The target is a PqqD family protein from Actinomycetes.

Target sequence: MMAITTAPGVTQRMLANGHLELTCRTTNRHIECEPVAAAMWIALKQHNGDVDQAATTLSTLWETNEDDTRYDLIALAGSLCSLGMATES

Starting nanobody, numbered sequentially along the chain: EVQLVESGGGLVQPGRSLTLSCAASGFTVSTSAMGWYRQAPGKQRELVAAISIRGISYADSVKGRFTISRDNAKNSIYLQMNSLRPEDTALYYCARDYKYGSFKFYQWGQGTQVTVSS

The predicted pose of the binder on its target:
């Protein structure tokens, strides 16, 4: 079971247009998440990085297929890890 | 580690040309959705040009003057800016667009300044 957490030195900020900005202070890398990606990241944080619980919550809320939602969450988490914004534990 | 490094900005006179470069590492440009964005002081960041496996698109304000391209051997994208105008003055950012199923996010660097002035 994957646990995803925010990487050291990363801050987040909700922008006026509803996008979520992640900034790594040590690399100066900037990521901007459109609203669906922002909601996915927020759900992961609400469930302490538990992808399965976040997938259940989001798929219920959005009335979507849970497995498809899980795959999207895994893709987001993997991308954020490769970009230094998150870590897997 | 994925990085995007912009270069080529500067001060130029109206009507002149400038080429911006964006070197990528940690991923393959030829199969990625990428673009150039710009932000003038006090304005929102706006898309200028985009390139992907599906094609190329431009903002209406730059069509016919700007050309986006890529060089797969150098893993880079470029923005050729011709017939520059003072309103093109902005901080220009290279970006990689991450689009998956139901969500999208993007990454950009620090930008390169373009100033068009007499």
């Amino acid at each position: 079971m994957m646990a995803i957490t925010t990487a050291p030195g990363v801050t987040q900020r909700m922008l006026a247009n509803g996008h979520l900005e992640l900034t790594c202070r040590t690399t100066n890398r900037h990521i901007e998440c459109e609203p669906v990606a922002a909601a996915m990241w927020i759900a992961l944080k609400q469930h302490n990085g538990d992808v399965d619980q976040a997938a259940t919550t989001l798929s219920t809320l959005w009335e979507t297929n849970e497995d498809d939602t899980r795959y999207d969450l895994i893709a987001l988490a993997g991308s954020l890890c490769s970009l230094g914004m998150a870590t897997e534990s | 580690e994925v990085q995007l490094v912009e270069s080529g900005g500067g001060l130029v006179q109206p009507g002149r040309s400038l080429t911006l470069s964006c070197a990528a590492s940690g991923f393959t440009v030829s199969t990625s959705a990428m673009g150039w964005y710009r932000q003038a002081p006090g304005k929102q960041r706006e898309l200028v040009a985009a390139i992907s496996i599906r094609g190329i698109s431009y903002a209406d304000s730059v069509k016919g003057r700007f050309t986006i391209s890529r060089d797969n051997a150098k893993n880079s994208i470029y923005l050729q800016m011709n017939s520059l105008r003072p309103e093109d003055t902005a901080l220009y950012y290279c970006a990689r667009d991450y689009k998956y199923g139901s969500f999208k996010f993007y990454q950009w660097g620090q930008g390169t300044q373009v100033t068009v002035s007499s």

All structures and binding effects described here are predicted by computation, and none has been measured.

## Mutant 1: Y98N and Y106K

The CDR3 mutations Y98N and Y106K are together predicted to be damaging. In the starting nanobody, Tyr98 rests against target Leu83, while Tyr106 lies against target Glu32 and hydrogen-bonds to it, also pairing with its backbone. Both rings are removed, and the mutant has no reliably modelled complex to show which loss matters.

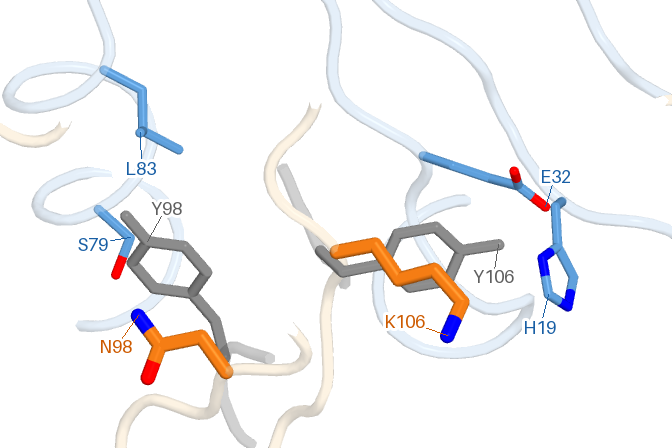
Y98N and Y106K near target His19, Glu32, Ser79 and Leu83, with old side chains gray, new ones orange and target residues blue. The close-ups each come from a single predicted structure, whose polar contacts are dashed; the description keeps to bonds found in a majority of the models.

## Mutant 2: F105M and Q107V

Combining F105M and Q107V in CDR3 is inferior to the start by the score. Binder Phe105 sits between a target strand (Ile31, Cys33) and helix (Leu76, Ser79, Leu83), and binder Gln107 touches Ile31. Flexible methionine may fill this largely hydrophobic groove less well, but the mutant's placement is uncertain and neither mutation is isolated.

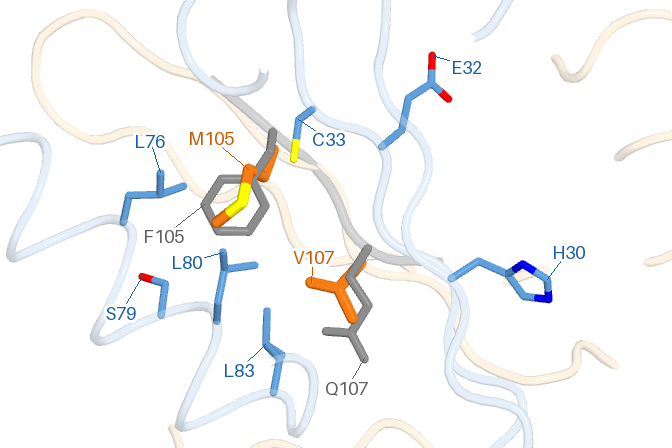
F105M and Q107V with target His30, Glu32, Cys33, Leu76 and Leu83.

## Mutant 3: F103L and Y106Q

F103L with Y106Q is predicted to be damaging relative to the start. Phe103 of CDR3 contacts the target's helical residues Val36, Ala37, Met40, Asp72, Ala75 and Leu76. Leucine keeps the hydrophobic character there, while glutamine removes the ring beside target Glu32. Without a dependable structure, either could be responsible.

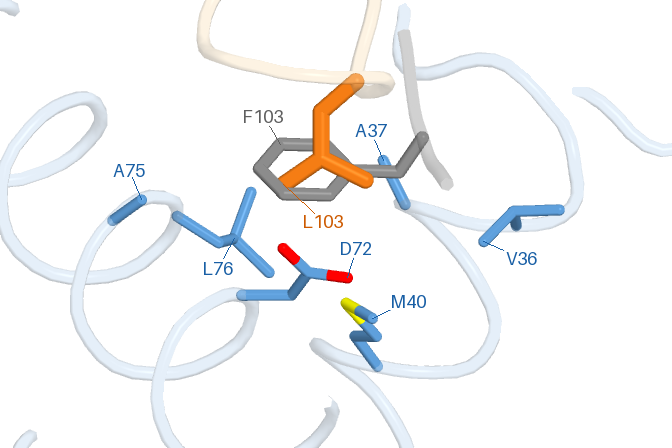
F103L among target Val36, Ala37, Met40, Asp72, Ala75 and Leu76.

## Mutant 4: F105I

On its own, F105I is inferior by the score, and the start remains the running best. The model cannot place this mutant with confidence. A shorter, branched side chain plausibly fails to reach from target Ile31 to Ser79 as phenylalanine does.

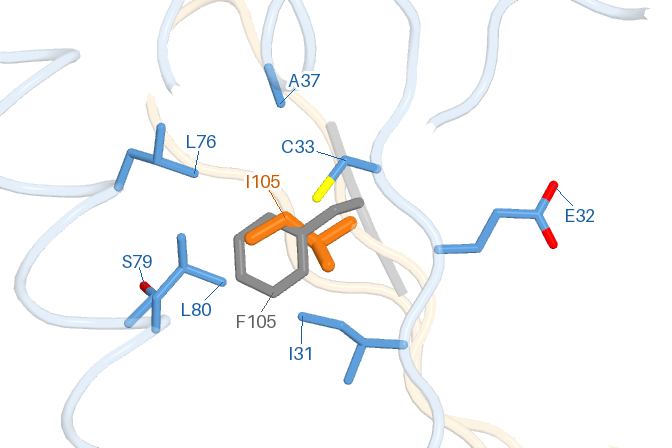
F105I with target Ile31, Cys33, Leu76 and Ser79.

## Mutant 5: Y98R

The single mutation Y98R is predicted to be damaging. It trades the ring against target Leu83 for a long, charged side chain. That seems a poor partner for leucine, although no trustworthy binding geometry emerges to confirm it.

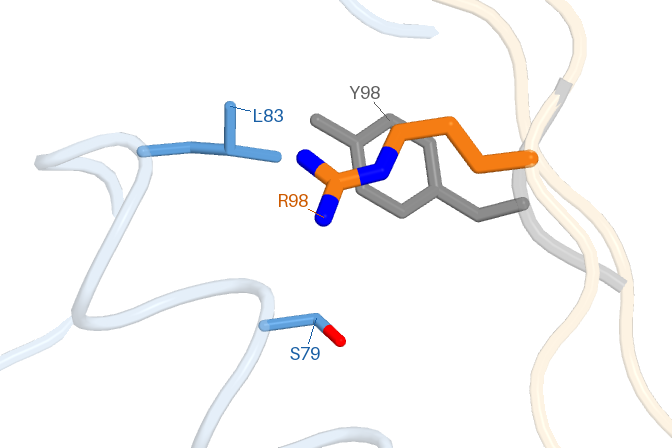
Y98R beside target Ser79 and Leu83.

## Mutant 6: K104Y

By the score, K104Y in CDR3 is inferior to the start. Binder Lys104 lies along target Glu34, and their backbones share a hydrogen bond. Tyrosine's contacts are unresolved, but losing a positive charge beside glutamate is a likely cost.

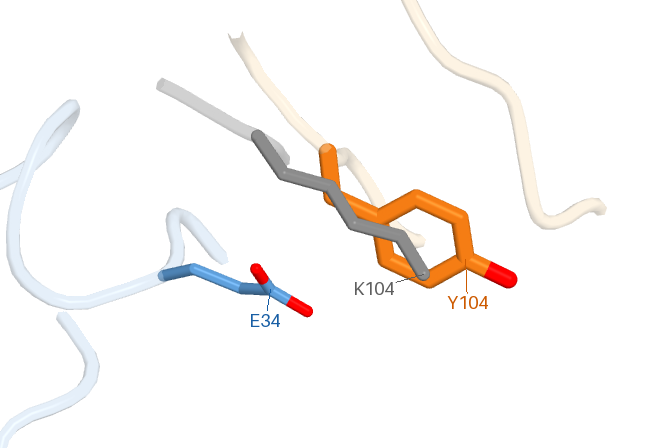
K104Y beside target Glu34.

## Mutant 7: Y98I

Y98I is predicted to be damaging. Isoleucine could in principle suit target Leu83, yet the mutant finds no convincing placement. Together with Y98R, this suggests that the tyrosine's shape matters and hydrophobicity alone is insufficient.

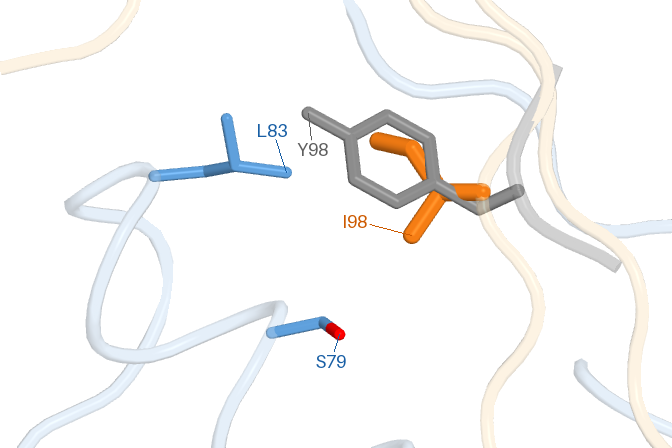
Y98I laid onto the earlier design's pose, near target Ser79 and Leu83.

## Mutant 8: S102R

S102R in CDR3 is predicted to be advantageous, and this mutant becomes the running best. The serine hydrogen-bonds to target Asp72. Arginine instead forms a salt bridge with Asp72 and reaches farther, hydrogen-bonding to target Thr69 and leaning on Trp62. Its length and charge probably both help.

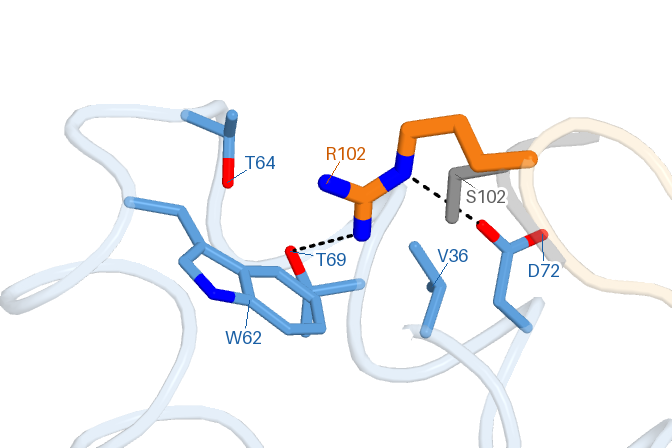
S102R with target Val36, Trp62, Thr64, Thr69 and Asp72.

## Mutant 9: K104P

Added to S102R, K104P is far inferior by the score. In the running best, Lys104 makes a salt bridge to target Glu34 as well as the backbone hydrogen bond. Proline has neither a charge nor an amide hydrogen, and it restricts the backbone. It may therefore disrupt both interactions, though the mutant's complex is too uncertain to tell.

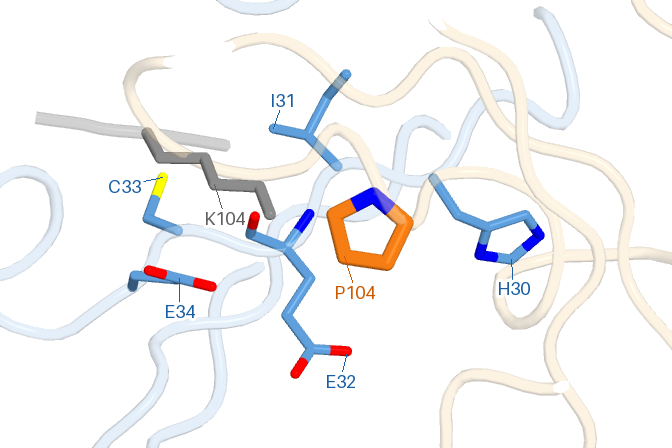
K104P laid onto the earlier design's pose, alongside target His30 through Glu34.

## Mutant 10: F103V

F103V is superior by the score and joins S102R in the running best. Valine keeps the contacts with target Ala37, Met40, Asp72 and Leu76, giving up Val36 and Ala75. Binder Arg102 shifts from target Trp62 to Val36, framework Trp108 gains target Glu21, and binder Phe105 loses Leu83. A compact side chain may seat the loop more comfortably, but the contacts do not clearly explain the gain.

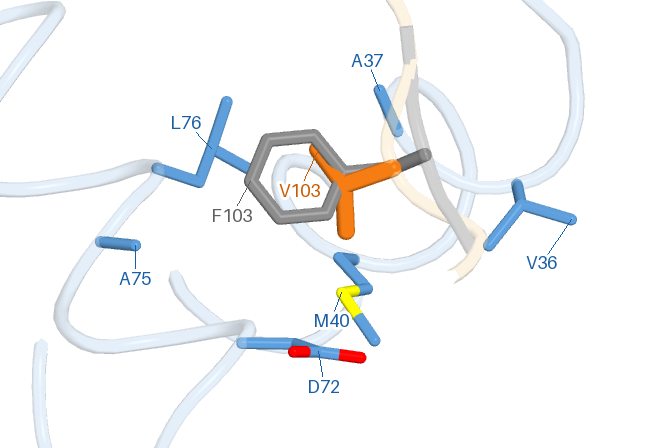
F103V among target Val36, Ala37, Met40, Asp72, Ala75 and Leu76.

## Mutant 11: G101A and Y106H

The CDR3 pair G101A and Y106H is predicted to be damaging. Binder position 101 only grazes target Asp72 with either residue. His106 keeps the backbone pairing with target Glu32 but moves its other contacts to Glu34. Binder Arg102 trades Val36 for Trp62, Thr69 and Asp72, while framework Gln44 and Arg45 lose contacts they have in the running best with target Asn17 and Glu21, respectively. The cost cannot be assigned to either mutation.

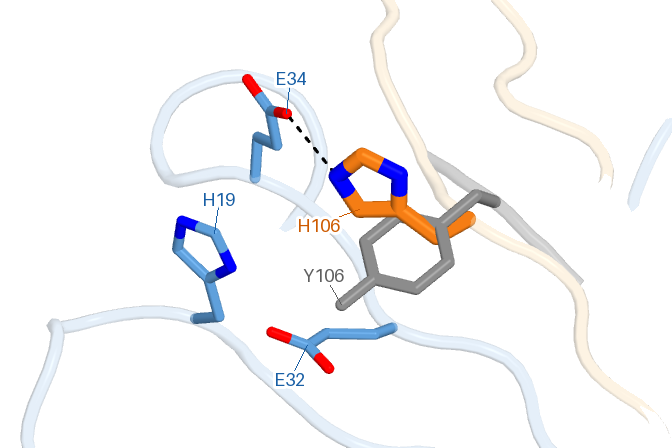
Y106H with target His19, Glu32 and Glu34.

## Mutant 12: K104L and F105Y

Together, K104L and F105Y are predicted to be severely damaging. Leucine removes the charge beside target Glu34, and tyrosine adds a hydroxyl to the ring lying among target Ile31, Cys33, Leu76 and Ser79. Either could be unfavorable, and no reliable structure distinguishes them.

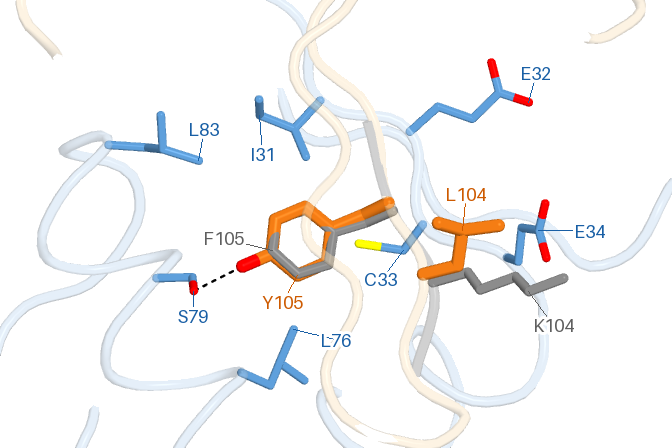
K104L and F105Y with target Ile31, Cys33, Glu34, Leu76 and Ser79.

## Mutant 13: K104L

K104L alone is far inferior to the running best by the score. Its bound arrangement is also uncertain, and it could account for the previous result without F105Y. Leucine can still make backbone hydrogen bonds, so the loss points to lysine's side chain beside target Glu34.

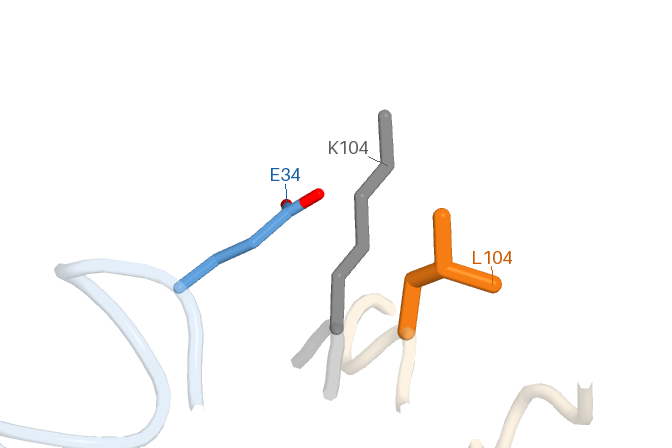
K104L beside target Glu34.

## Mutant 14: F105L

The mutation F105L is predicted to be damaging. Leucine holds on to Ile31 and Cys33 on the target strand but loses Leu76 and Ser79 on the helix, apparently too small to bridge them. Binder Tyr100 loses its hydrogen bond to Ser79, and framework Gln44 and Arg45 part from target Asn17 and Glu21. Binder Arg102 regains Trp62, Thr69 and Asp72, which evidently does not compensate.

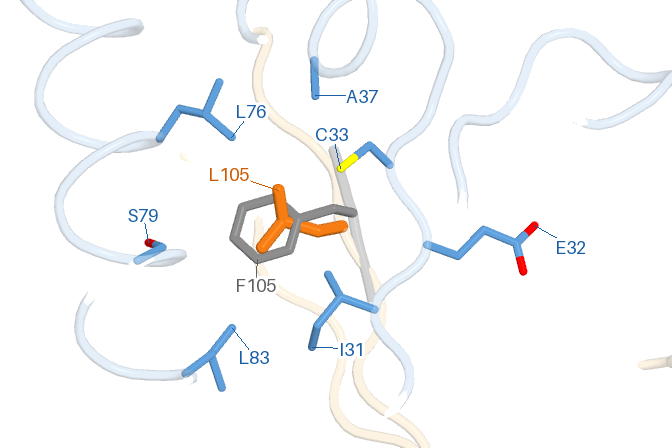
F105L with target Ile31, Cys33, Leu76, Ser79 and Leu83.

## Mutant 15: Y106R and Q107H

Y106R with Q107H is far superior by the score, and both are carried into the running best. Arg106 retains only the backbone pairing with target Glu32, while His107 keeps target Ile31 and adds Leu83. Binder Val2 now touches target Ser82, binder Tyr98 touches Ser79, and binder Trp108 hydrogen-bonds to Glu32. Framework Gln44 leaves target Asn17, and Arg45 loses its salt bridges to target Glu21 and Glu32.

The histidine ring may improve packing between strand and helix. Arginine may suit the acidic surroundings, although it makes no modelled salt bridge. Neither mutation is tested alone, so the credit belongs to the pair.

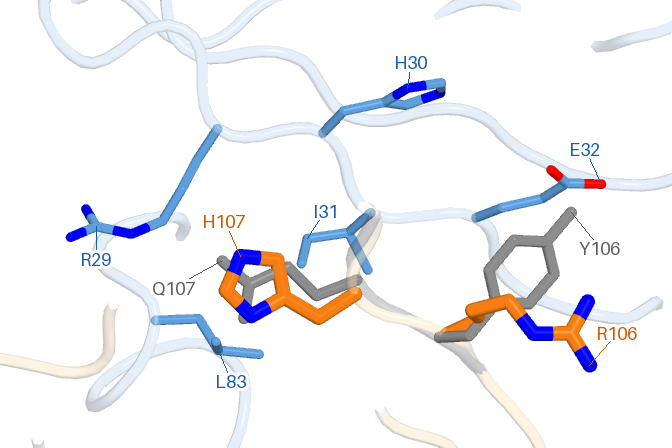
Y106R and Q107H with target Arg29, His30, Ile31, Glu32 and Leu83.

## Mutant 16: F105I

In this new background, F105I is inferior by the score and is not kept. Isoleucine touches target Cys33 and Leu76 but misses Ile31 and Ser79. Binder Val2 loses target Ser82, and binder Tyr98 and Tyr100 lose Ser79. The phenylalanine ring thus appears to help position other binder residues along the helix.

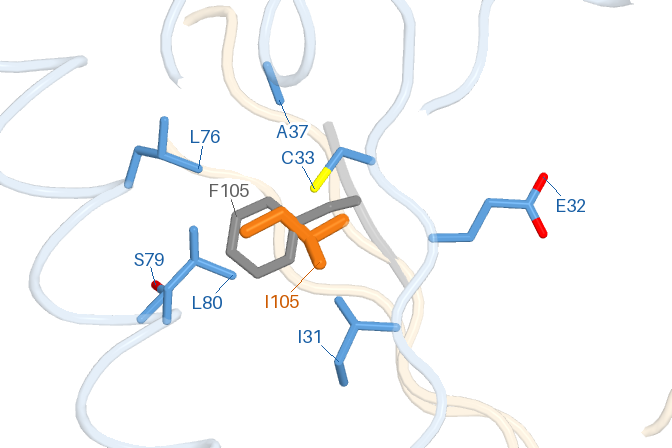
F105I with target Ile31, Cys33, Leu76, Ser79 and Leu80.

## The overall best design

Mutant 15, carrying S102R, F103V, Y106R and Q107H, is the overall best. It is far superior to the start by the score, and its interface is predicted with confidence.

Final sequence: EVQLVESGGGLVQPGRSLTLSCAASGFTVSTSAMGWYRQAPGKQRELVAAISIRGISYADSVKGRFTISRDNAKNSIYLQMNSLRPEDTALYYCARDYKYGRVKFRHWGQGTQVTVSS

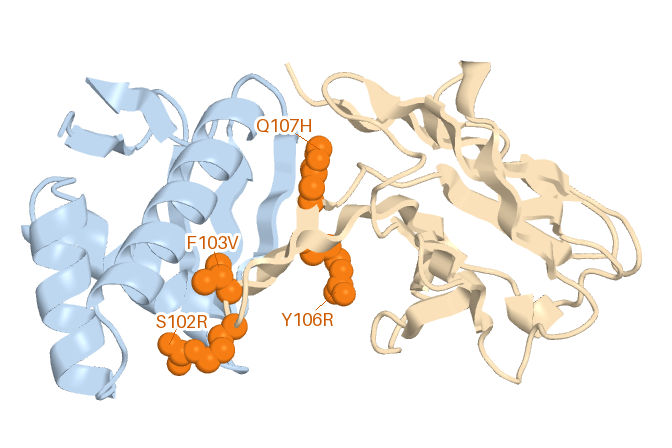
The whole final complex, with the target pale blue, the binder pale orange and side chains that differ from the start as orange spheres.

## What this target wants from a binder

The predictions favor a binder that pairs its backbone with the target's strand and the adjoining loop. Binder Lys104, Arg106 and Trp108 meet target Glu34, Glu32 and His30, respectively, while binder Glu1 and Val2 hold target Arg29.

Among binder side chains, they favor lysine at 104 beside the glutamate, phenylalanine at 105 spanning strand and helix, and tyrosine at 98 against the helix, where the unvaried Tyr100 also sits. Compact, hydrophobic valine is preferred to phenylalanine at 103. Arginine is preferred to serine at 102, though its contacts vary and it finally touches only target Val36. Arg106 and His107 are favored as a pair.

The predictions argue most strongly against replacing Lys104 with an uncharged residue, especially proline or leucine. They also disfavor smaller aliphatic side chains at 105 and removal of the ring at 98.